Engineer: The target is mouse RNA-binding protein 12B-A (Rbm12b1), possibly a single domain of it. Its site is mostly loops, rich in charged side chains, and the binder is an antibody Fv.

Target sequence: FYVHLKNLSLNTNKRDLRNLFRDTDLTNDQIKFVYKDERRTRYAFVMFKNQKDYNTALGLHKTVLQYRPVLIDPVSR

Starting design: VH: QVQLVQSGAEVKKPGASVKVSCKGSGYTFRDYYMHWVRQAPGQRLEWIGEINPASGWTRYNQKFKGRVTLTVDISASTAYMELSSLRSEDTAVYYCARDMGYYHAFDIWGQGTLVTVSS VL: DVVMTQSPLSLPVTPGEPASISCRSSQSLVWSDDNTFLNWYLQKPGQSPQLLIYGVSNRFSGVPDRFSGSGSGTDFTLKISRVEAEDVGVYYCMQGTRYPWTFGQGTKVEIK

Co-folded model of the target and the binder:
């Protein structure tokens, strides 16, 4: 179960995302920040191990993190 | 009001170095890539490089690699570009520009700093 | 490097009439996420460049709707539906797909 995070601050780290998703069972290896040609983007992918945590994460769509609303979309593949 | 304010004009001799400053205000400085771009008289705009202020990560146009160094002072919300081993061809207006975060578009530009290299 | 080629390089216009500026890239500007990294700037006399259009067709905040961008792949166009005196300056296209980021030569728009 994957979600696509968009509009992240360049300052966002894995601890910030674990805190955002604190109602889920999330570890650092489930979080992948997206880079383009070694340049950090504002995207990340997060894998959830179960449907409950995945649904909890989607419910946080547009939550403000570091002054930016985080967009959380399902991954279709 | 989001602004980038650059240091004043410089006159240098060949072989010297120049360091141009760019102070950002009205936004979270460390949350946006900063770019440097120059424009020689009658020439097109030329990208020099970029820096991530949060990490210090840099990428340079290979044309300038070895002569350019980009740095930031987070506490002063200020970016710096240092260009060494100056030549007459380096005479240009130098701009800092903020990356808006989409399409590598530059939404805010500094006023420009004229660097003149002459013997 | 991706070469950006603009035409015309000089564009004298009569106020109230349309203007069109072409930009062609030496490589496709489409990235793997379907986004096309083609941007347009205006440099008015004595000023820094200012962003007009980003991602081919998106007008930047505060840019009048007489400015529009279009195109795909390697061929792009900036249109001004009715030129005003304040639109004079040099227009640049820029690609943000492949390092180094590169600009076109500029198109100088001036009142005739």
């Amino acid at each position: 179960f994957y979600v696509h995070l968009k509009n992240l601050s360049l300052n966002t780290n894995k601890r910030d995302l674990r805190n955002l998703f604190r109602d889920t069972d999330l570890t650092n290896d489930q979080i992948k920040f997206v880079y383009k040609d070694e340049r950090r983007t504002r995207y990340a992918f997060v894998m959830f191990k179960n449907q409950k945590d995945y649904n909890t994460a989607l419910g946080l769509h547009k939550t403000v993190l570091q002054y930016r609303p985080v967009l959380i979309d399902p991954v279709s593949r | 009001q989001v602004q980038l304010v650059q240091s004043g004009a410089e006159v240098k001799k060949p072989g010297a170095s120049v360091k141009v400053s760019c102070k950002g205000s009205g936004y979270t400085f460390r949350d946006y890539y900063m770019h440097w771009v120059r424009q020689a008289p009658g020439q097109r705009l030329e990208w020099i490089g970029e820096i991530n202020p949060a990490s210090g990560w840099t990428r340079y146009n290979q044309k300038f690699k070895g002569r350019v160094t980009l740095t930031v002072d987070i506490s002063a919300s200020t970016a710096y570009m240092e260009l060494s081993s100056l030549r007459s061809e380096d005479t240009a207006v130098y701009y800092c520009a903020r990356d808006m975060g989409y399409y590598h578009a530059f939404d805010i530009w500094g006023q420009g700093t004229l660097v003149t290299v002459s013997s | 490097d991706v070469v950006m080629t603009q035409s015309p390089l000089s564009l004298p216009v009569t106020p109230g009439e349309p203007a069109s500026i072409s930009c062609r890239s030496s490589q496709s500007l489409v990235w793997s996420d379907d986004n096309t990294f083609l941007n347009w700037y205006l440099q008015k006399p004595g000023q820094s460049p200012q962003l007009l259009i980003y991602g081919v067709s998106n007008r930047f905040s505060g840019v009048p709707d007489r400015f529009s961008g279009s195109g795909s792949g390697t061929d792009f166009t900036l249109k001004i539906s009715r030129v005003e005196a304040e639109d004079v300056g040099v227009y640049y296209c820029m690609q943000g797909t492949r390092y180094p980021w590169t600009f076109g030569q500029g198109t100088k728009v001036e009142i005739k």

Analyst: All structures and binding outcomes here come from computation, and none is measured. HC and LC are the binder's heavy and light chains, each numbered sequentially. At the start, HC Glu50 and Asp99 form salt bridges with target Arg39, while HC Tyr33 and Trp57 lie against it. HC Asp31 pairs with target Arg42 and Arg68.

Engineer: With that design as the baseline, what do HC E50I and W57K do together?

Analyst: They bring a large predicted loss. HC Glu50 pairs with target Arg39, and HC Trp57 covers target Glu38 and Arg39, but the variant has no reliable placement. Removing an acid and adding a positive charge beside an arginine is plausibly costly, though the two effects cannot be separated.

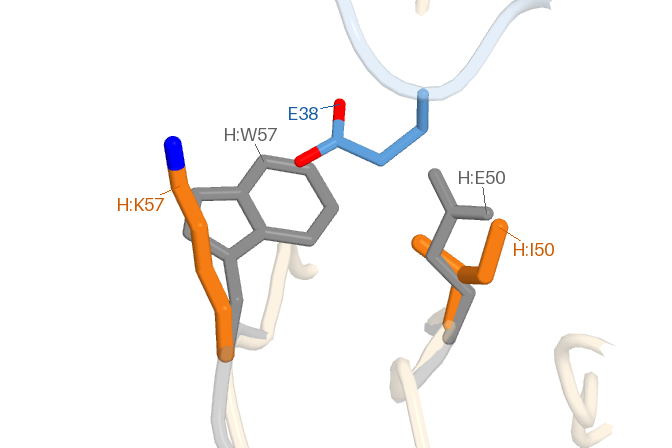
HC E50I and W57K are shown near target Glu38, with the old binder overlaid on the new pose, old side chains gray, new ones orange and target residues blue. Throughout, dashed lines are the polar contacts of just the one model drawn; the text counts only contacts that most of the models share.

Engineer: What about HC D99N with LC F37W?

Analyst: That variant comes out far behind in the prediction, and its pose is uncertain. Asparagine resembles HC Asp99 in shape but lacks the charge for its salt bridge to target Arg39. That is a likely cause, although enlarging LC Phe37, which grazes target Lys36, may contribute.

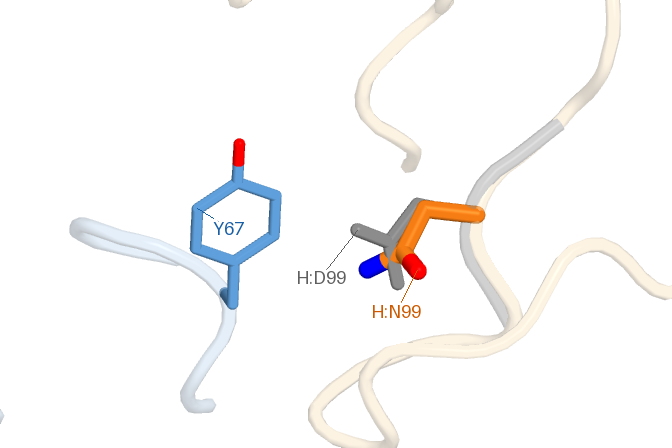
HC D99N is shown near target Tyr67, with the old binder overlaid on the new pose.

Engineer: And HC R59H with LC F37W?

Analyst: It is predicted to bind worse. HC Arg59 hydrogen-bonds to the backbone of target Asp37, whereas the shorter histidine makes no lasting contact. LC Trp37 still only grazes target Lys36. New contacts elsewhere, including a hydrogen bond from HC His104 to that lysine, apparently do not compensate.

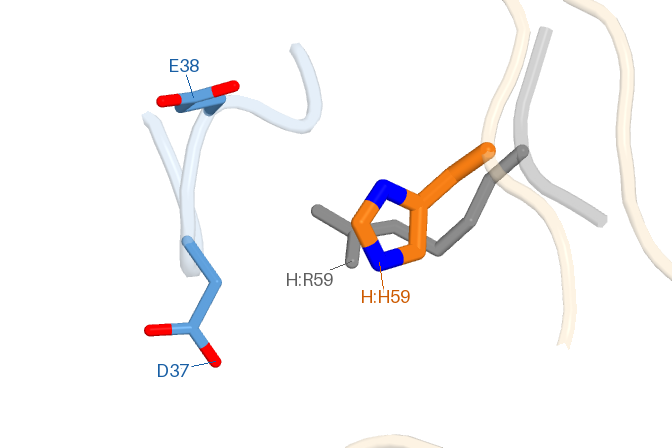
HC R59H is shown with target Asp37 and Glu38.

Engineer: How do HC A54S and LC F37Y fare?

Analyst: They are computed to be favorable, and both enter the baseline. Each adds a hydroxyl. HC Ala54 only brushes target Leu10 and Asn11, while serine hydrogen-bonds to Asn11. LC Tyr37 rests against target Lys36 more fully than phenylalanine does. HC Arg59 also gains salt bridges to target Asp37 and Glu38. Either replacement, or both, could be responsible.

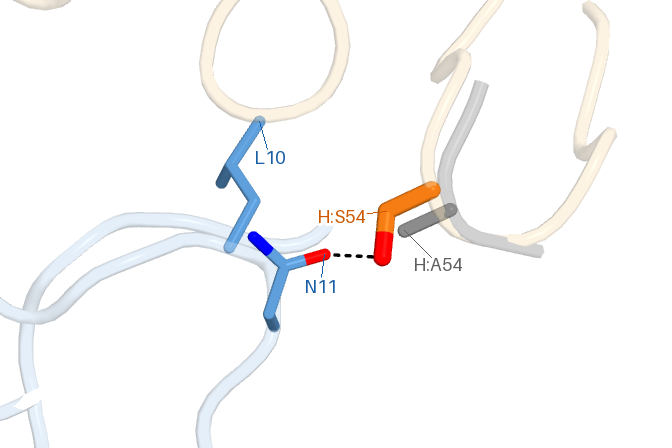
HC A54S is shown with target Leu10 and Asn11.

Engineer: From there, what happens with HC S54E and LC Y37F?

Analyst: The pair is predicted to destabilize the complex greatly. It replaces the serine bonded to target Asn11 and the tyrosine against target Lys36, and no dependable pose emerges. Since phenylalanine at LC 37 is tolerated in the starting design, suspicion falls on glutamate, perhaps too long or too charged for a spot that accepts alanine and serine.

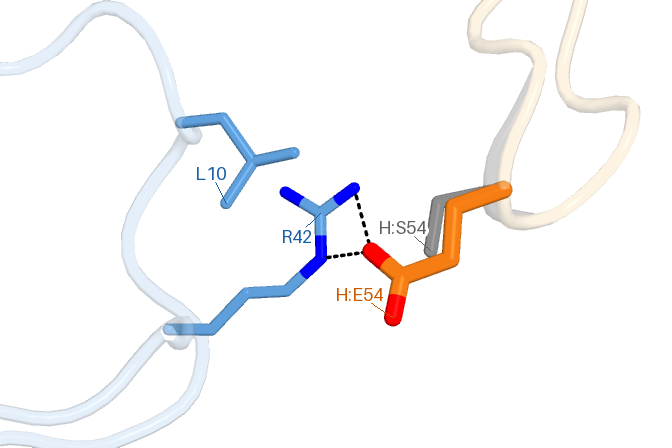
HC S54E is shown near target Leu10 and Arg42, with the old binder overlaid on the new pose.

Engineer: What does LC W101H do alone?

Analyst: The prediction is essentially unchanged, so the baseline stays. Tryptophan skims target Lys36 and Arg39, and histidine has no persistent contact. Target Lys36 gains a hydrogen bond to LC Tyr37 but loses those to HC His104 and the LC Gly96 backbone, suggesting some freedom in how it is held.

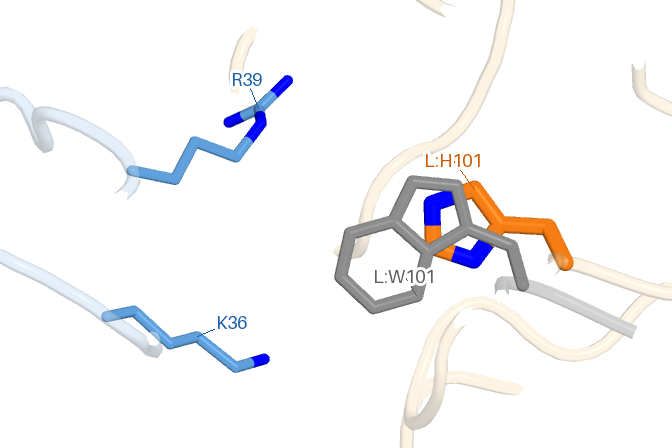
LC W101H is shown with target Lys36 and Arg39.

Engineer: And HC D99W?

Analyst: It is computed to be strongly unfavorable. A bulky neutral ring replaces the acid paired with target Arg39, and the binder cannot be placed with confidence. This single replacement shows that the position matters, whether through charge, size or both.

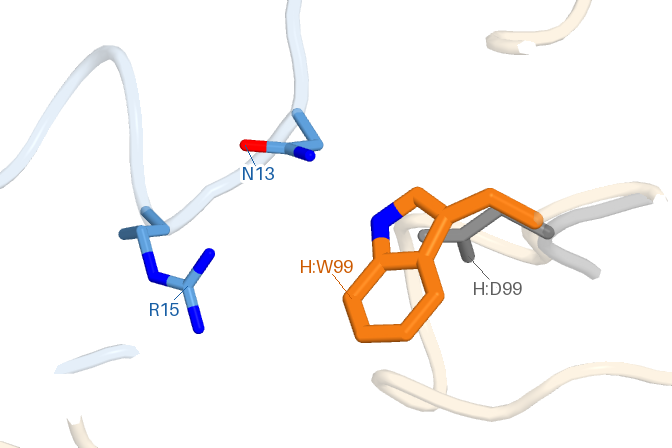
HC D99W is shown near target Asn13 and Arg15, with the old binder overlaid on the new pose.

Engineer: What about LC W101Y?

Analyst: This one comes out ahead in the prediction and becomes the baseline. Tryptophan lightly touches target Lys36 and Arg39, while the smaller tyrosine only skims Arg39. The contacts do not explain the gain.

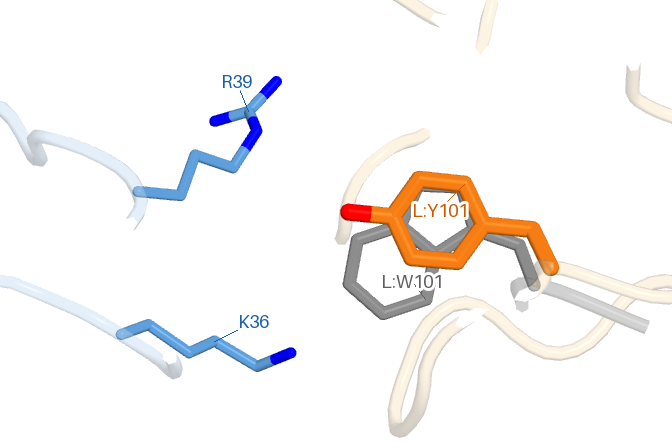
LC W101Y is shown with target Lys36 and Arg39.

Engineer: How does HC M100D with LC W31Y compare?

Analyst: It is predicted to bind about as well, and neither replacement is kept. HC Met100 has no stable contact, whereas aspartate hydrogen-bonds to target Arg42 through its own backbone. At LC 31, tryptophan lies against target Lys36 and Asp37, but tyrosine covers only Lys36. These changes may offset each other.

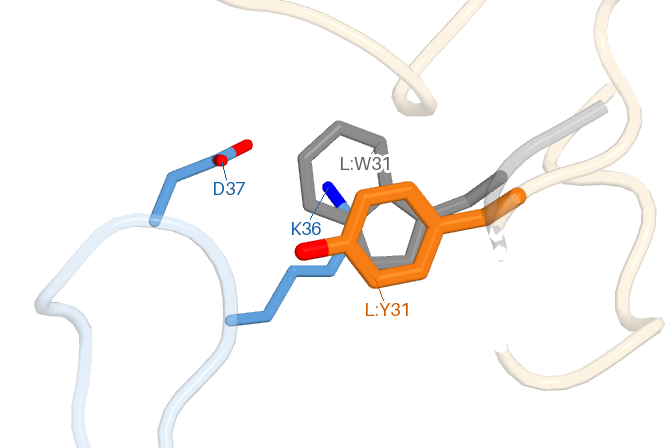
LC W31Y is shown with target Lys36 and Asp37.

Engineer: And HC D99Q with HC M100D?

Analyst: The result is a large predicted loss, without a trustworthy pose. Glutamine cannot form the salt bridge that HC Asp99 makes to target Arg39. HC M100D is tolerated in the previous variant, so D99Q is the likelier cause, and an acid one position along appears to be no substitute.

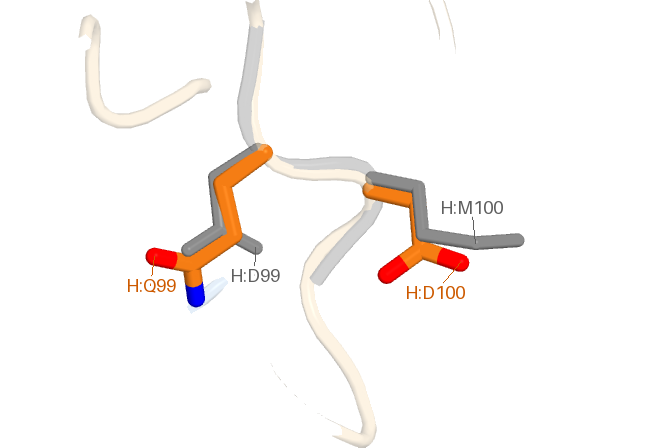
HC D99Q and M100D are shown with the old binder overlaid on the new pose.

Engineer: What do HC R30H and LC W31Y give?

Analyst: They come out behind in the prediction. HC Arg30 rests against target Asn11, and histidine hydrogen-bonds to it instead. LC Tyr31 keeps the tryptophan's packing and adds a hydrogen bond to target Asp37, while LC Tyr99 loses its contact with that aspartate. The cause is unclear, but added hydrogen bonds evidently do not guarantee a gain.

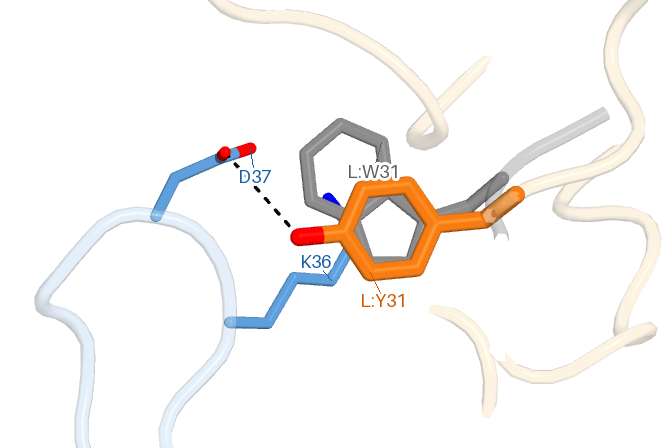
LC W31Y is shown with target Lys36 and Asp37.

Engineer: What about HC R30T with HC M100E?

Analyst: That variant is predicted to bind better, and both replacements carry forward. Threonine trades the arginine's packing for a hydrogen bond to target Asn11. Unlike methionine, HC Glu100 just reaches target Arg42 and Arg68, where its negative charge may help. HC Asp31 and Tyr32 gain contacts with target Arg68, and HC Tyr102 with target Tyr43. Neither replacement can take sole credit.

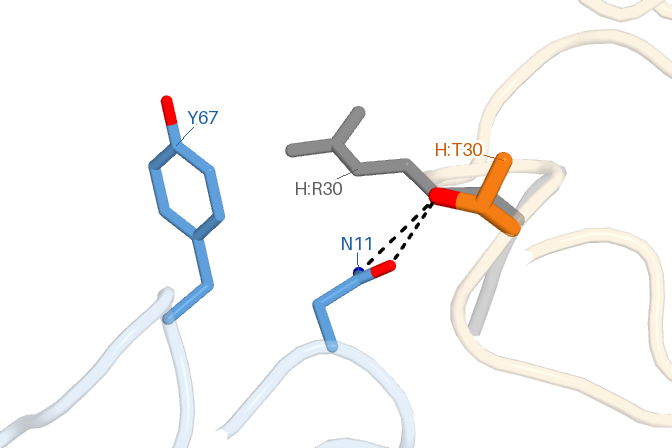
HC R30T is shown with target Asn11 and Tyr67.

Engineer: How do HC N52V and E100S fare?

Analyst: They are computed to be unfavorable. HC Asn52 brushes target Leu10, whereas valine sits against target Arg39. That arginine loses packing with HC Glu50 and ends up near the like-charged HC Arg59. HC Ser100 makes a backbone hydrogen bond to target Arg42 but lacks the glutamate's charge. Either the disturbance around target Arg39 or the missing acid could be at fault.

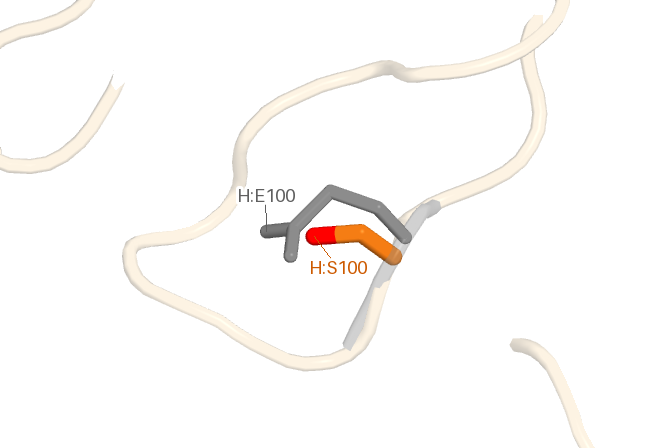
HC E100S is shown in close-up.

Engineer: And HC T28F with HC T30S?

Analyst: They give a slight predicted gain and join the baseline. HC Thr28 hardly reaches target Asn11 and Tyr67, while phenylalanine lies against both. HC Ser30 preserves the threonine's hydrogen bond to target Asn11. The ring's extra surface may help, though its effect is not isolated, and HC His104 loses a hydrogen bond to target Arg39.

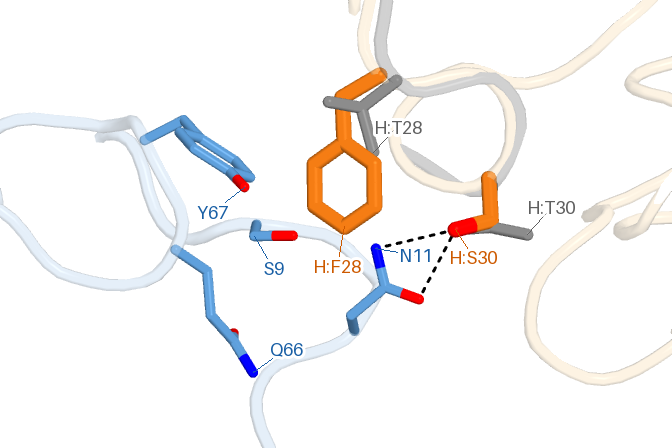
HC T28F and T30S are shown with target Ser9, Asn11, Gln66 and Tyr67.

Engineer: Which design is best overall?

Analyst: That last variant, which is predicted to bind far better than the start and has a confidently modelled interface. Relative to the start, it carries HC T28F, R30S, A54S and M100E, plus LC F37Y and W101Y.

Its sequence: VH: QVQLVQSGAEVKKPGASVKVSCKGSGYFFSDYYMHWVRQAPGQRLEWIGEINPSSGWTRYNQKFKGRVTLTVDISASTAYMELSSLRSEDTAVYYCARDEGYYHAFDIWGQGTLVTVSS VL: DVVMTQSPLSLPVTPGEPASISCRSSQSLVWSDDNTYLNWYLQKPGQSPQLLIYGVSNRFSGVPDRFSGSGSGTDFTLKISRVEAEDVGVYYCMQGTRYPYTFGQGTKVEIK

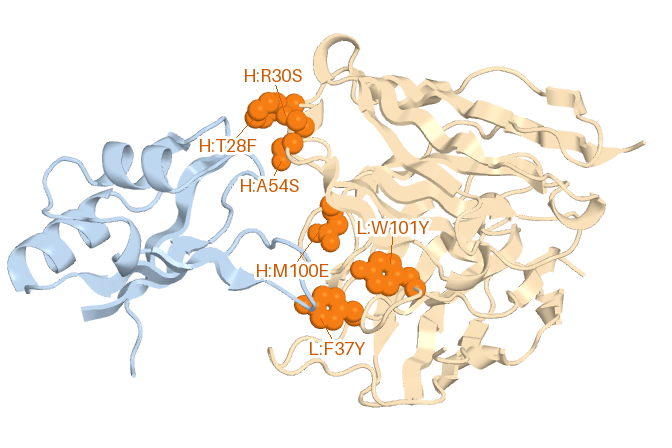
The whole final complex is shown with the target pale blue, the binder pale orange and side chains that differ from the start as orange spheres.

Engineer: So what does this target want from a binder?

Analyst: The predictions favor acids facing its arginines, with aromatic rings alongside. HC Glu50 and Asp99 hold target Arg39, flanked by HC Tyr33 and Trp57. HC Asp31, never varied here, pairs with target Arg42 and Arg68, with HC Glu100 nearby. Around target Asn11, they favor small hydroxyl side chains at HC 30 and 54, and tentatively phenylalanine at HC 28. The target loop from Lys36 to Glu38 suits LC Trp31, LC Tyr37 and HC Arg59, and tyrosine is preferred at LC 101.

Above all, the predictions argue against replacing HC Asp99, losing HC Glu50 and Trp57 together, or putting glutamate at HC 54. Variants with histidine at HC 30 or 59, valine at HC 52 or tryptophan at LC 37 also fall behind. Only HC 99 and LC 101 are varied alone, so the other preferences are less certain.